Nanobody replacements against the competence protein ComFB

The target was the competence protein ComFB from candidate-phyla bacteria, possibly a single domain of it. The site was a mostly helical surface mixing nonpolar side chains with charged and polar ones.

Target sequence: MTIENLLVDTVKEVVEELYKERKDVCSCETCKNDIITYTLNQLRPRYADSELGRVITKVEMNQRQFRAEIIAIAMKAFDLVKQHPRHE

Starting nanobody (VHH): EVQLVESGGGLVQAGGSLRLSCAASGFTFSSNSMTWYRQAPGKEREWVAAINSEGRTFYADSVKGRFTISRDNSKNTVYLQMNSLKPEDTAVYYCNVLVLSYDGEPDDYWGQGTQVTVSS

Backbone model:
């Protein structure tokens, strides 16, 4: 499993949990994918820079602190999609 | 245009308190999450706290129990109440918002920051 795959899986898990409390946000396939993409694009620069950075990022992703920051970033994405849903 | 202006920083002794404010304009404040970050000299910028549009709050472990984020939608302002300050809290504090631009892409906006210095 690559670091990229672990990050994507973690974000998807967080987004599914947040939908349990954000019933005001559209959960269609397009809107859900926008939330995931917006969240990943805020996170990706952190793990791309080095092989050592990849190891550090994996450890940080498993820590409670890093998960709390992922949740906070995902909540930004929920607020954005609430305002600008793209189901055409 | 999006503008964020932080204030309330200063010099304080360890154990003291400060309240930071971030006045916001140029976007629908009540519909967006607001975030505080900090950056100490020679270190990377670090997430501190966030509050979403519904008022739910999130904190970094290093500040949990000591800092409180809040918002006043009638004043378009987010606050950071900092209690039990330590020298390691010394940093420039920035507020931040993520909004969709004309192009439909999310853009981050940052204030210029306010300095907090905690002396022993």
């Amino acid at each position: 499993m690559t670091i990229e795959n672990l990050l994507v899986d973690t974000v998807k898990e967080v987004v599914e949990e947040l939908y349990k409390e954000r019933k005001d946000v559209c959960s269609c396939e397009t809107c859900k994918n926008d939330i995931i993409t917006y969240t990943l694009n805020q996170l990706r620069p952190r793990y791309a820079d080095s092989e050592l950075g990849r190891v550090i990022t994996k450890v940080e992703m498993n820590q409670r602190q890093f998960r709390a920051e992922i949740i906070a970033i995902a909540m930004k994405a929920f607020d954005l999609v609430k305002q600008h849903p793209r189901h055409e | 245009e999006v503008q964020l202006v932080e204030s309330g920083g200063g010099l304080v002794q360890a154990g003291g308190s400060l309240r930071l404010s971030c006045a916001a304009s140029g976007f629908t404040f009540s519909s967006n999450s607001m975030t505080w970050y900090r950056q100490a000299p020679g270190k990377e910028r670090e997430w501190v706290a966030a509050i979403n549009s519904e008022g739910r709050t999130f904190y970094a472990d290093s500040v949990k129990g000591r800092f409180t984020i809040s918002r006043d939608n009638s004043k378009n302002t987010v606050y950071l109440q900092m209690n039990s300050l330590k020298p390691e809290d010394t940093a420039v504090y920035y507020c931040n918002v993520l909004v969709l631009s004309y192009d439909g892409e999310p853009d981050d906006y940052w204030g210029q920051g306010t300095q907090v210095t905690v002396s022993s």

Every structure and effect described here was computed, not measured. Numbering runs sequentially along each chain, without an antibody scheme, and all replacements were in the binder. Each mutant was built from and compared with the working design, the best one so far.

At the start, CDR1 lay against target K76, D79 and Q83. CDR2 covered target I71, A72 and M75 and made polar contacts with target E21, R22 and D79. CDR3 reached target Y38, Q42, K76, L80 and H84, while framework W47 rested on target Q65, A68, E69 and A72.

Where N52→D and V99→G were made, predicted affinity fell sharply. In CDR2, D52 lay against target M75 as the asparagine had, and CDR3 position 99 still only grazed target L80. Elsewhere, binder E54 lost its salt bridge to target R22, and binder L98 left target Q42. A new negative charge near target D79 or a more flexible CDR3 may have been responsible.

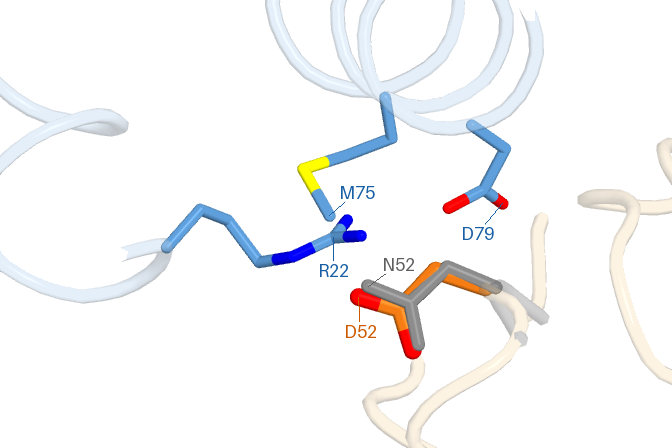
N52→D beside target R22, M75 and D79, with the old side chain gray, the new one orange and target residues blue. In every panel, a dashed line is a polar contact in that particular model; the discussion ignores those that don't recur across predictions.

Predicted affinity after S33→R and S53→P was greatly reduced. These serines, in CDR1 and CDR2, had each hydrogen-bonded to target D79 through both backbone and side chain. The mutant could not be placed reliably. Arginine probably crowded this close fit, and proline has neither a hydroxyl nor a backbone NH to offer a carboxylate.

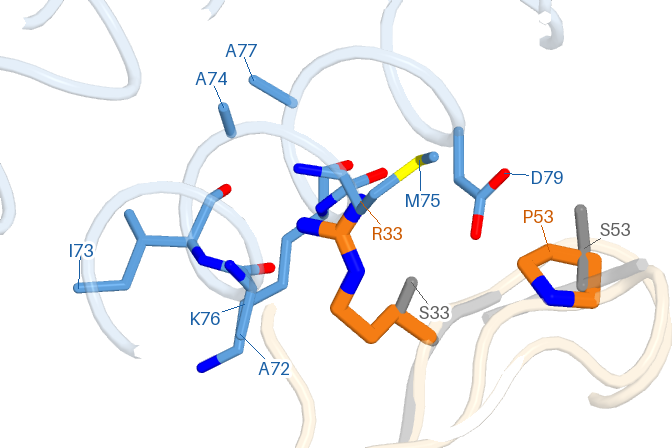
S33→R and S53→P laid onto the earlier pose, near target M75, K76 and D79.

Following A50→S and N96→F, the target was predicted to be bound far more weakly. A50 in CDR2 had skimmed target A72, and N96 in CDR3 had hydrogen-bonded to target K76. No dependable pose emerged, but phenylalanine cannot make that bond, which offered one explanation.

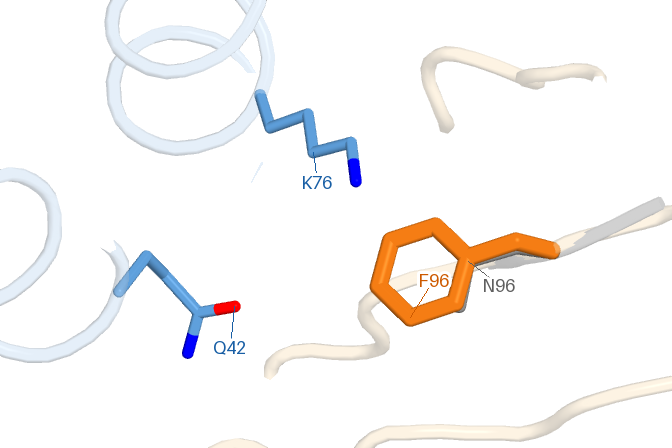
N96→F laid onto the earlier pose, with target Q42 and K76.

With S31→G and R56→H, modelled affinity dropped. In CDR1, glycine kept the backbone hydrogen bond to target Q83 but lost the serine's packing there. In CDR2, the arginine's salt bridge to target E21 gave way to a faint histidine contact with target M75. Shorter and mostly neutral, histidine was probably a poor partner for the glutamate.

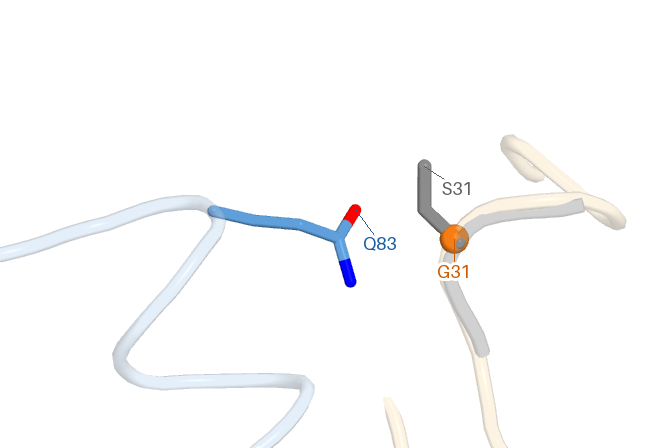
S31→G beside target Q83.

Computed affinity after S31→V and T35→I was reduced. V31 kept both of the serine's contacts with target Q83. Also in CDR1, I35 pressed against target A72 and K76, where threonine had only brushed the lysine, and binder A50 closed on target A72. These added contacts did not explain the decline.

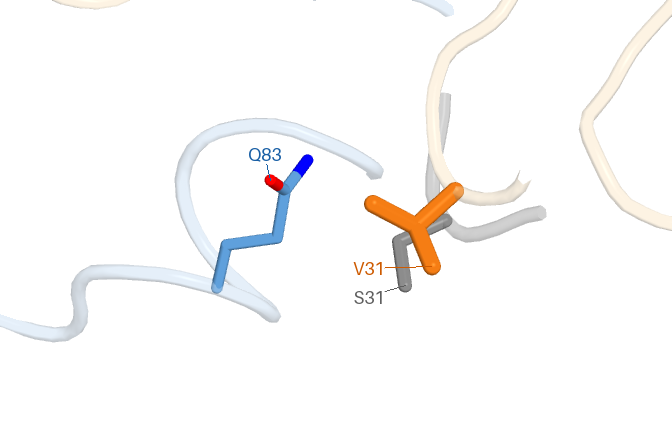
S31→V beside target Q83.

Following N32→Y and D108→N, the target was predicted to be bound more tightly. In CDR1, N32 had hydrogen-bonded to target Q83, whereas the tyrosine lay against target L80 and Q83 and hydrogen-bonded to target H84. A ring with a polar tip plausibly suited that mixed patch. In CDR3, N108 turned a marginal contact with target Q42 into a hydrogen bond. Binder Y37, A50 and R56 gained contacts with target K76, A72 and E21 respectively, though binder S31 lost its backbone bond to target Q83. Both replacements entered the working design.

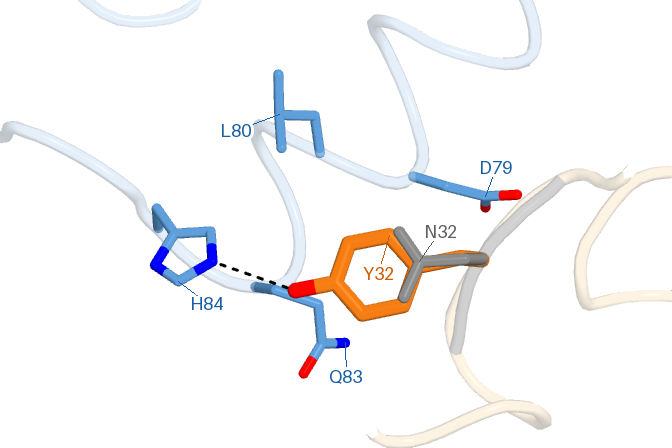
N32→Y among target D79, L80, Q83 and H84.

Where V99→G and N108→D were made, predicted affinity fell steeply. N108 had hydrogen-bonded to target Q42, V99 had hardly reached target L80, and the mutant's own contacts were too uncertain to read. Both mutants carrying G99 had now fared badly, suggesting that valine helped to shape CDR3.

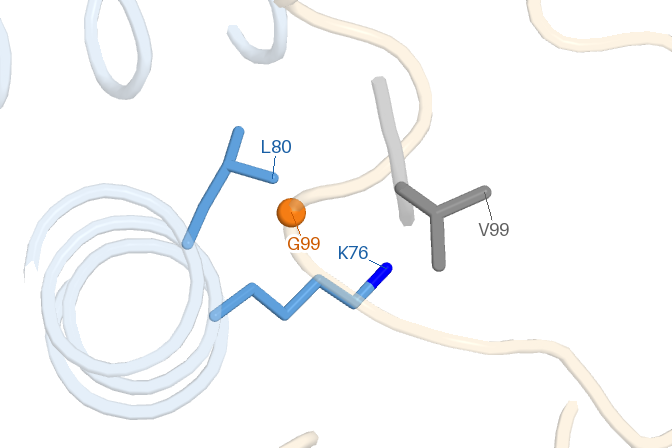
V99→G laid onto the earlier pose, with target K76 and L80.

Expected affinity after P106→I and N108→D was much reduced. P106 in CDR3 had rested on target Y38 and L80, and N108 had bonded to target Q42. No trustworthy arrangement was found. Isoleucine is nonpolar too, so the loss of proline's shape and rigidity may have mattered.

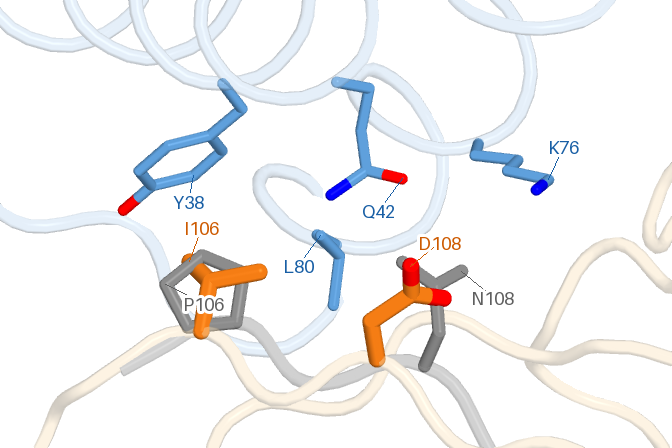
P106→I and N108→D with target Y38, Q42, K76 and L80.

Following N52→D and N108→D, modelled binding was weaker than the working design's. D108 kept the bond to target Q42 and added a salt bridge to target K76. D52, however, gave up the asparagine's packing on target M75 and only grazed target R22, M75 and D79. Binder T35 and Y37 lost contacts with target K76, as did binder A50 with target A72. Repulsion from target D79 would fit both D52 mutants.

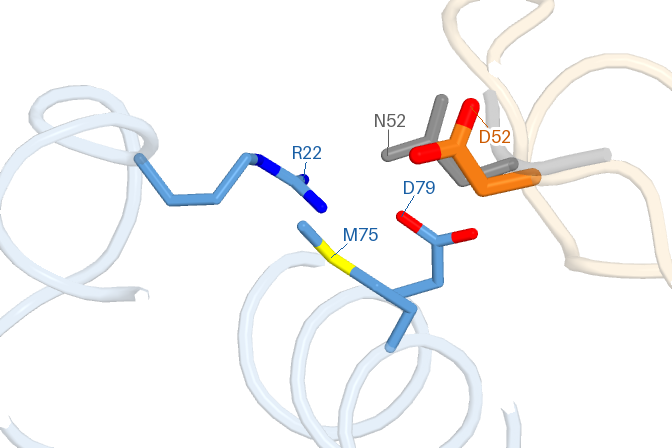
N52→D with target R22, M75 and D79.

With F58→N and S101→N, computed affinity dropped a long way. F58 in CDR2 had covered target I71 and M75, while S101 in CDR3 had no lasting contact. The mutant had no reliable pose, and the old contacts could not show which replacement was costly.

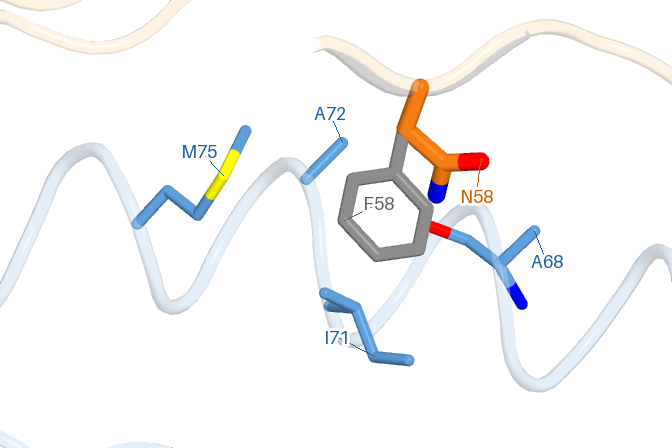
F58→N laid onto the earlier pose, with target A68, I71, A72 and M75.

Predicted affinity after T35→S and S53→N was greatly reduced. T35 had leaned on target K76, and S53 had made two hydrogen bonds to target D79. The new geometry was uncertain, but serine lacks threonine's methyl group, and asparagine may have been too long for the close approach to the aspartate.

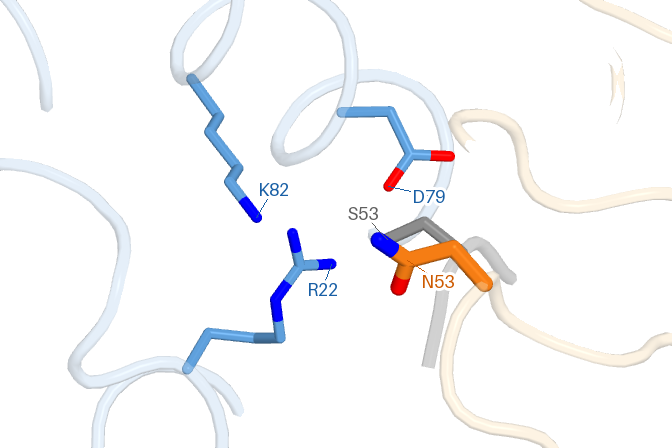
S53→N with target R22, D79 and K82.

Following F58→N and N108→D, the target was predicted to be bound better than by the working design. N58 exchanged the ring's packing on target I71 and M75 for a hydrogen bond to the backbone of target A68. D108 held target Q42 and added a salt bridge to target K76. Binder D61 gained packing on target Q65, while binder T35 and Y37 lost contacts with target K76 and binder L98 with target Q42. Each replacement had appeared in losing mutants, so its effect seemed to depend on its partner or be masked by it. This pair was carried forward.

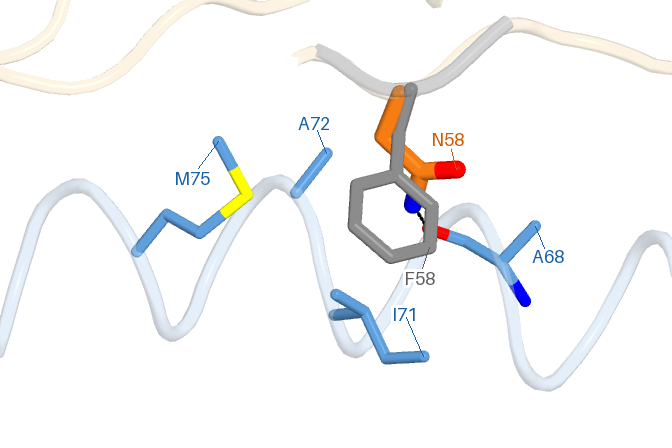
F58→N with target A68, I71, A72 and M75.

Where A50→R and L100→P were made, modelled affinity fell sharply. A50 had sat against target A72, and L100 in CDR3 against target L80 and H84. The mutant could not be positioned with confidence. Arginine may have forced a charge into a nonpolar contact, and proline may have bent the loop.

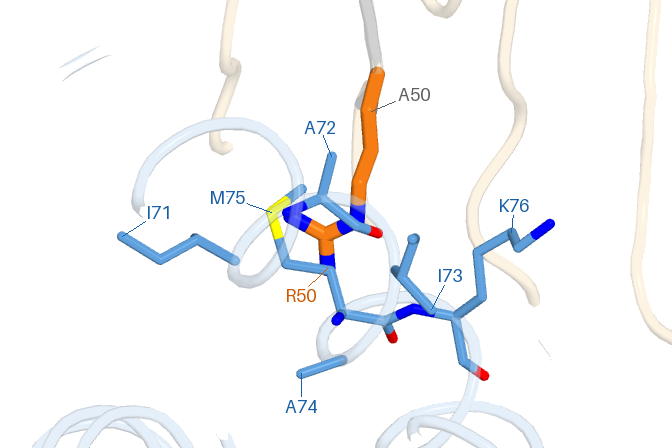
A50→R laid onto the earlier pose, near target I71, A72, M75 and K76.

Computed affinity after E54→Y and D108→N was far lower. E54 in CDR2 had formed a salt bridge with target R22, despite the like charge of target D24 nearby, and D108 had formed one with target K76. No clear pose resulted. N108 had been tolerated alongside F58, so the cost may have come from position 54, from losing both bridges, or from pairing N108 with N58.

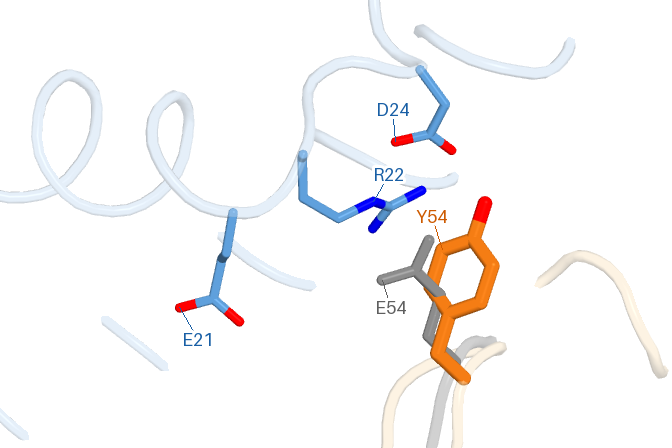
E54→Y laid onto the earlier pose, with target E21, R22 and D24.

Following S33→P and L100→R, the target was expected to be bound far more weakly. S33 had hydrogen-bonded to target D79 and the backbone of target M75 while touching target K76. The new contacts were unresolved, but proline cannot donate such bonds, and arginine probably suited target L80 and H84 less well than leucine had.

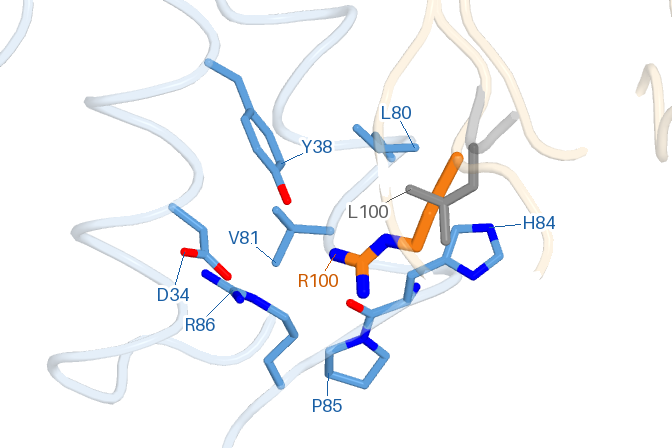
L100→R laid onto the earlier pose, near target Y38, L80, H84 and R86.

With A50→L and N58→G, predicted affinity was roughly preserved. Leucine extended the alanine's contact with target A72 to target M75 and K76, while glycine lost the bond to the backbone of target A68. A gain may have offset a loss, or neither may have mattered much. The working design stayed as it was.

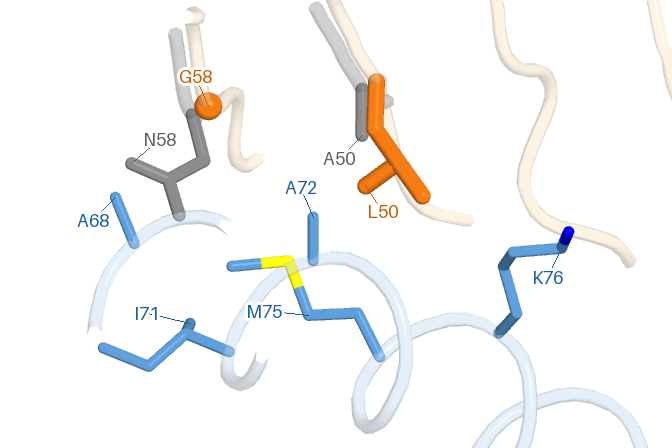
A50→L and N58→G with target A68, I71, A72, M75 and K76.

Modelled affinity after Y32→V and S53→Q was greatly reduced. Valine only skimmed target D79 and Q83, losing the tyrosine's packing and its bond to target H84. Q53 left target D79 to lie against and hydrogen-bond with target R22. Binder S33 lost its bond to target M75 and its packing on target K76. New packing on target L18, I71 and M75 apparently did not compensate.

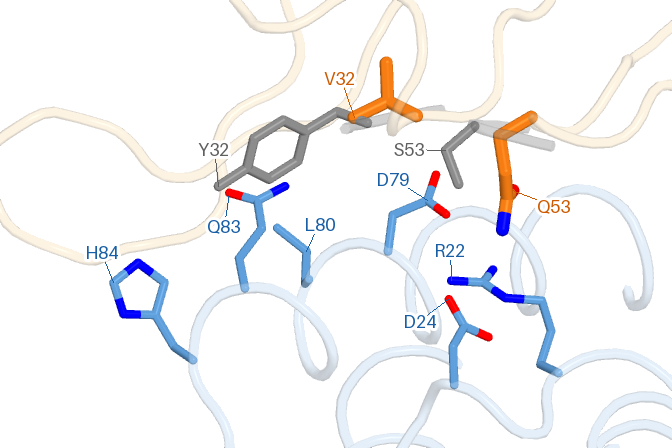
Y32→V and S53→Q with target R22, D79, L80, Q83 and H84.

Following E54→R and L100→N, predicted binding was far weaker than the working design's. No reliable complex was obtained. Judging from the old contacts, arginine put a positive charge opposite target R22 in place of a salt bridge, and asparagine withdrew a nonpolar surface from target L80 and H84.

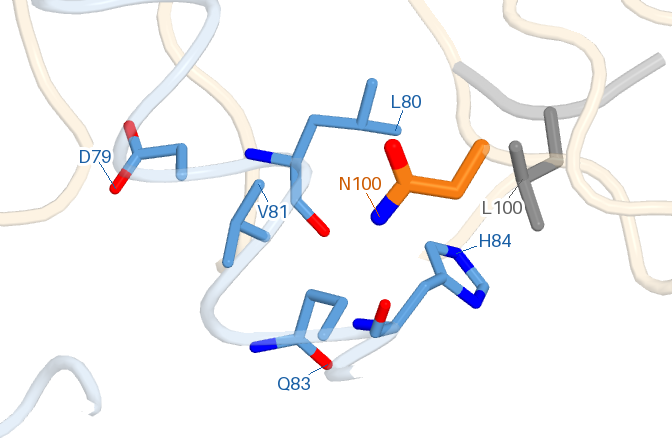
L100→N laid onto the earlier pose, near target L80, Q83 and H84.

Where S31→N and D108→Y were made, computed affinity fell steeply. S31 had rested on target Q83, and D108 had engaged target Q42 and K76. The mutant's placement was uncertain, but tyrosine could not keep the salt bridge and may have been too bulky there.

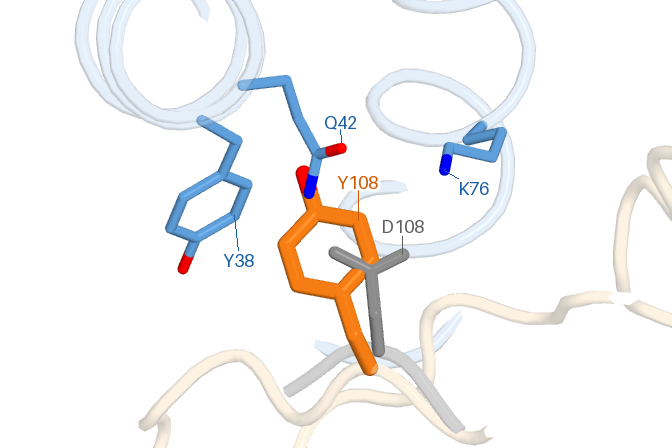
D108→Y laid onto the earlier pose, with target Y38, Q42 and K76.

The best design overall carried N32→Y and F58→N, with position 108 back to its original aspartate. It was predicted to bind far better than the start, and its interface was modelled with confidence.

Final sequence: EVQLVESGGGLVQAGGSLRLSCAASGFTFSSYSMTWYRQAPGKEREWVAAINSEGRTNYADSVKGRFTISRDNSKNTVYLQMNSLKPEDTAVYYCNVLVLSYDGEPDDYWGQGTQVTVSS

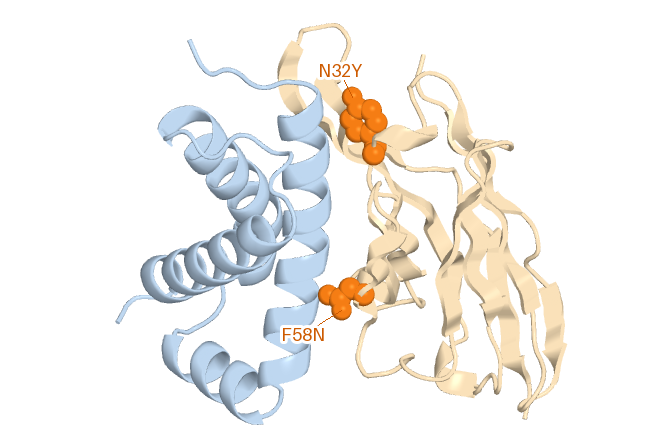
The whole final complex, with the target pale blue, the binder pale orange and the changed side chains Y32 and N58 as orange spheres.

Because every mutant carried two replacements, preferences at single positions remained inferences. The predictions favored small hydrogen-bond donors at binder 33 and 53 facing target D79, with neutral N52 beside target M75. They favored tyrosine at 32 against target L80, Q83 and H84, and nonpolar L98, L100 and P106 around the same target leucine. Binder E54, R56 and D108 supplied opposite charges for target R22, E21 and K76, with binder N96 also bonding to that lysine. Binder W47 and a nonpolar residue at 50 covered target A72, and asparagine at 58 was favored when paired with D108.

The predictions disfavored mutants with proline or longer side chains at 33 or 53, aspartate at 52, glycine at 99, or polar or charged residues at 50 or 100. They also went against those that gave up the charges at 54 or 56, replaced P106, or put an aromatic ring at 96 or 108.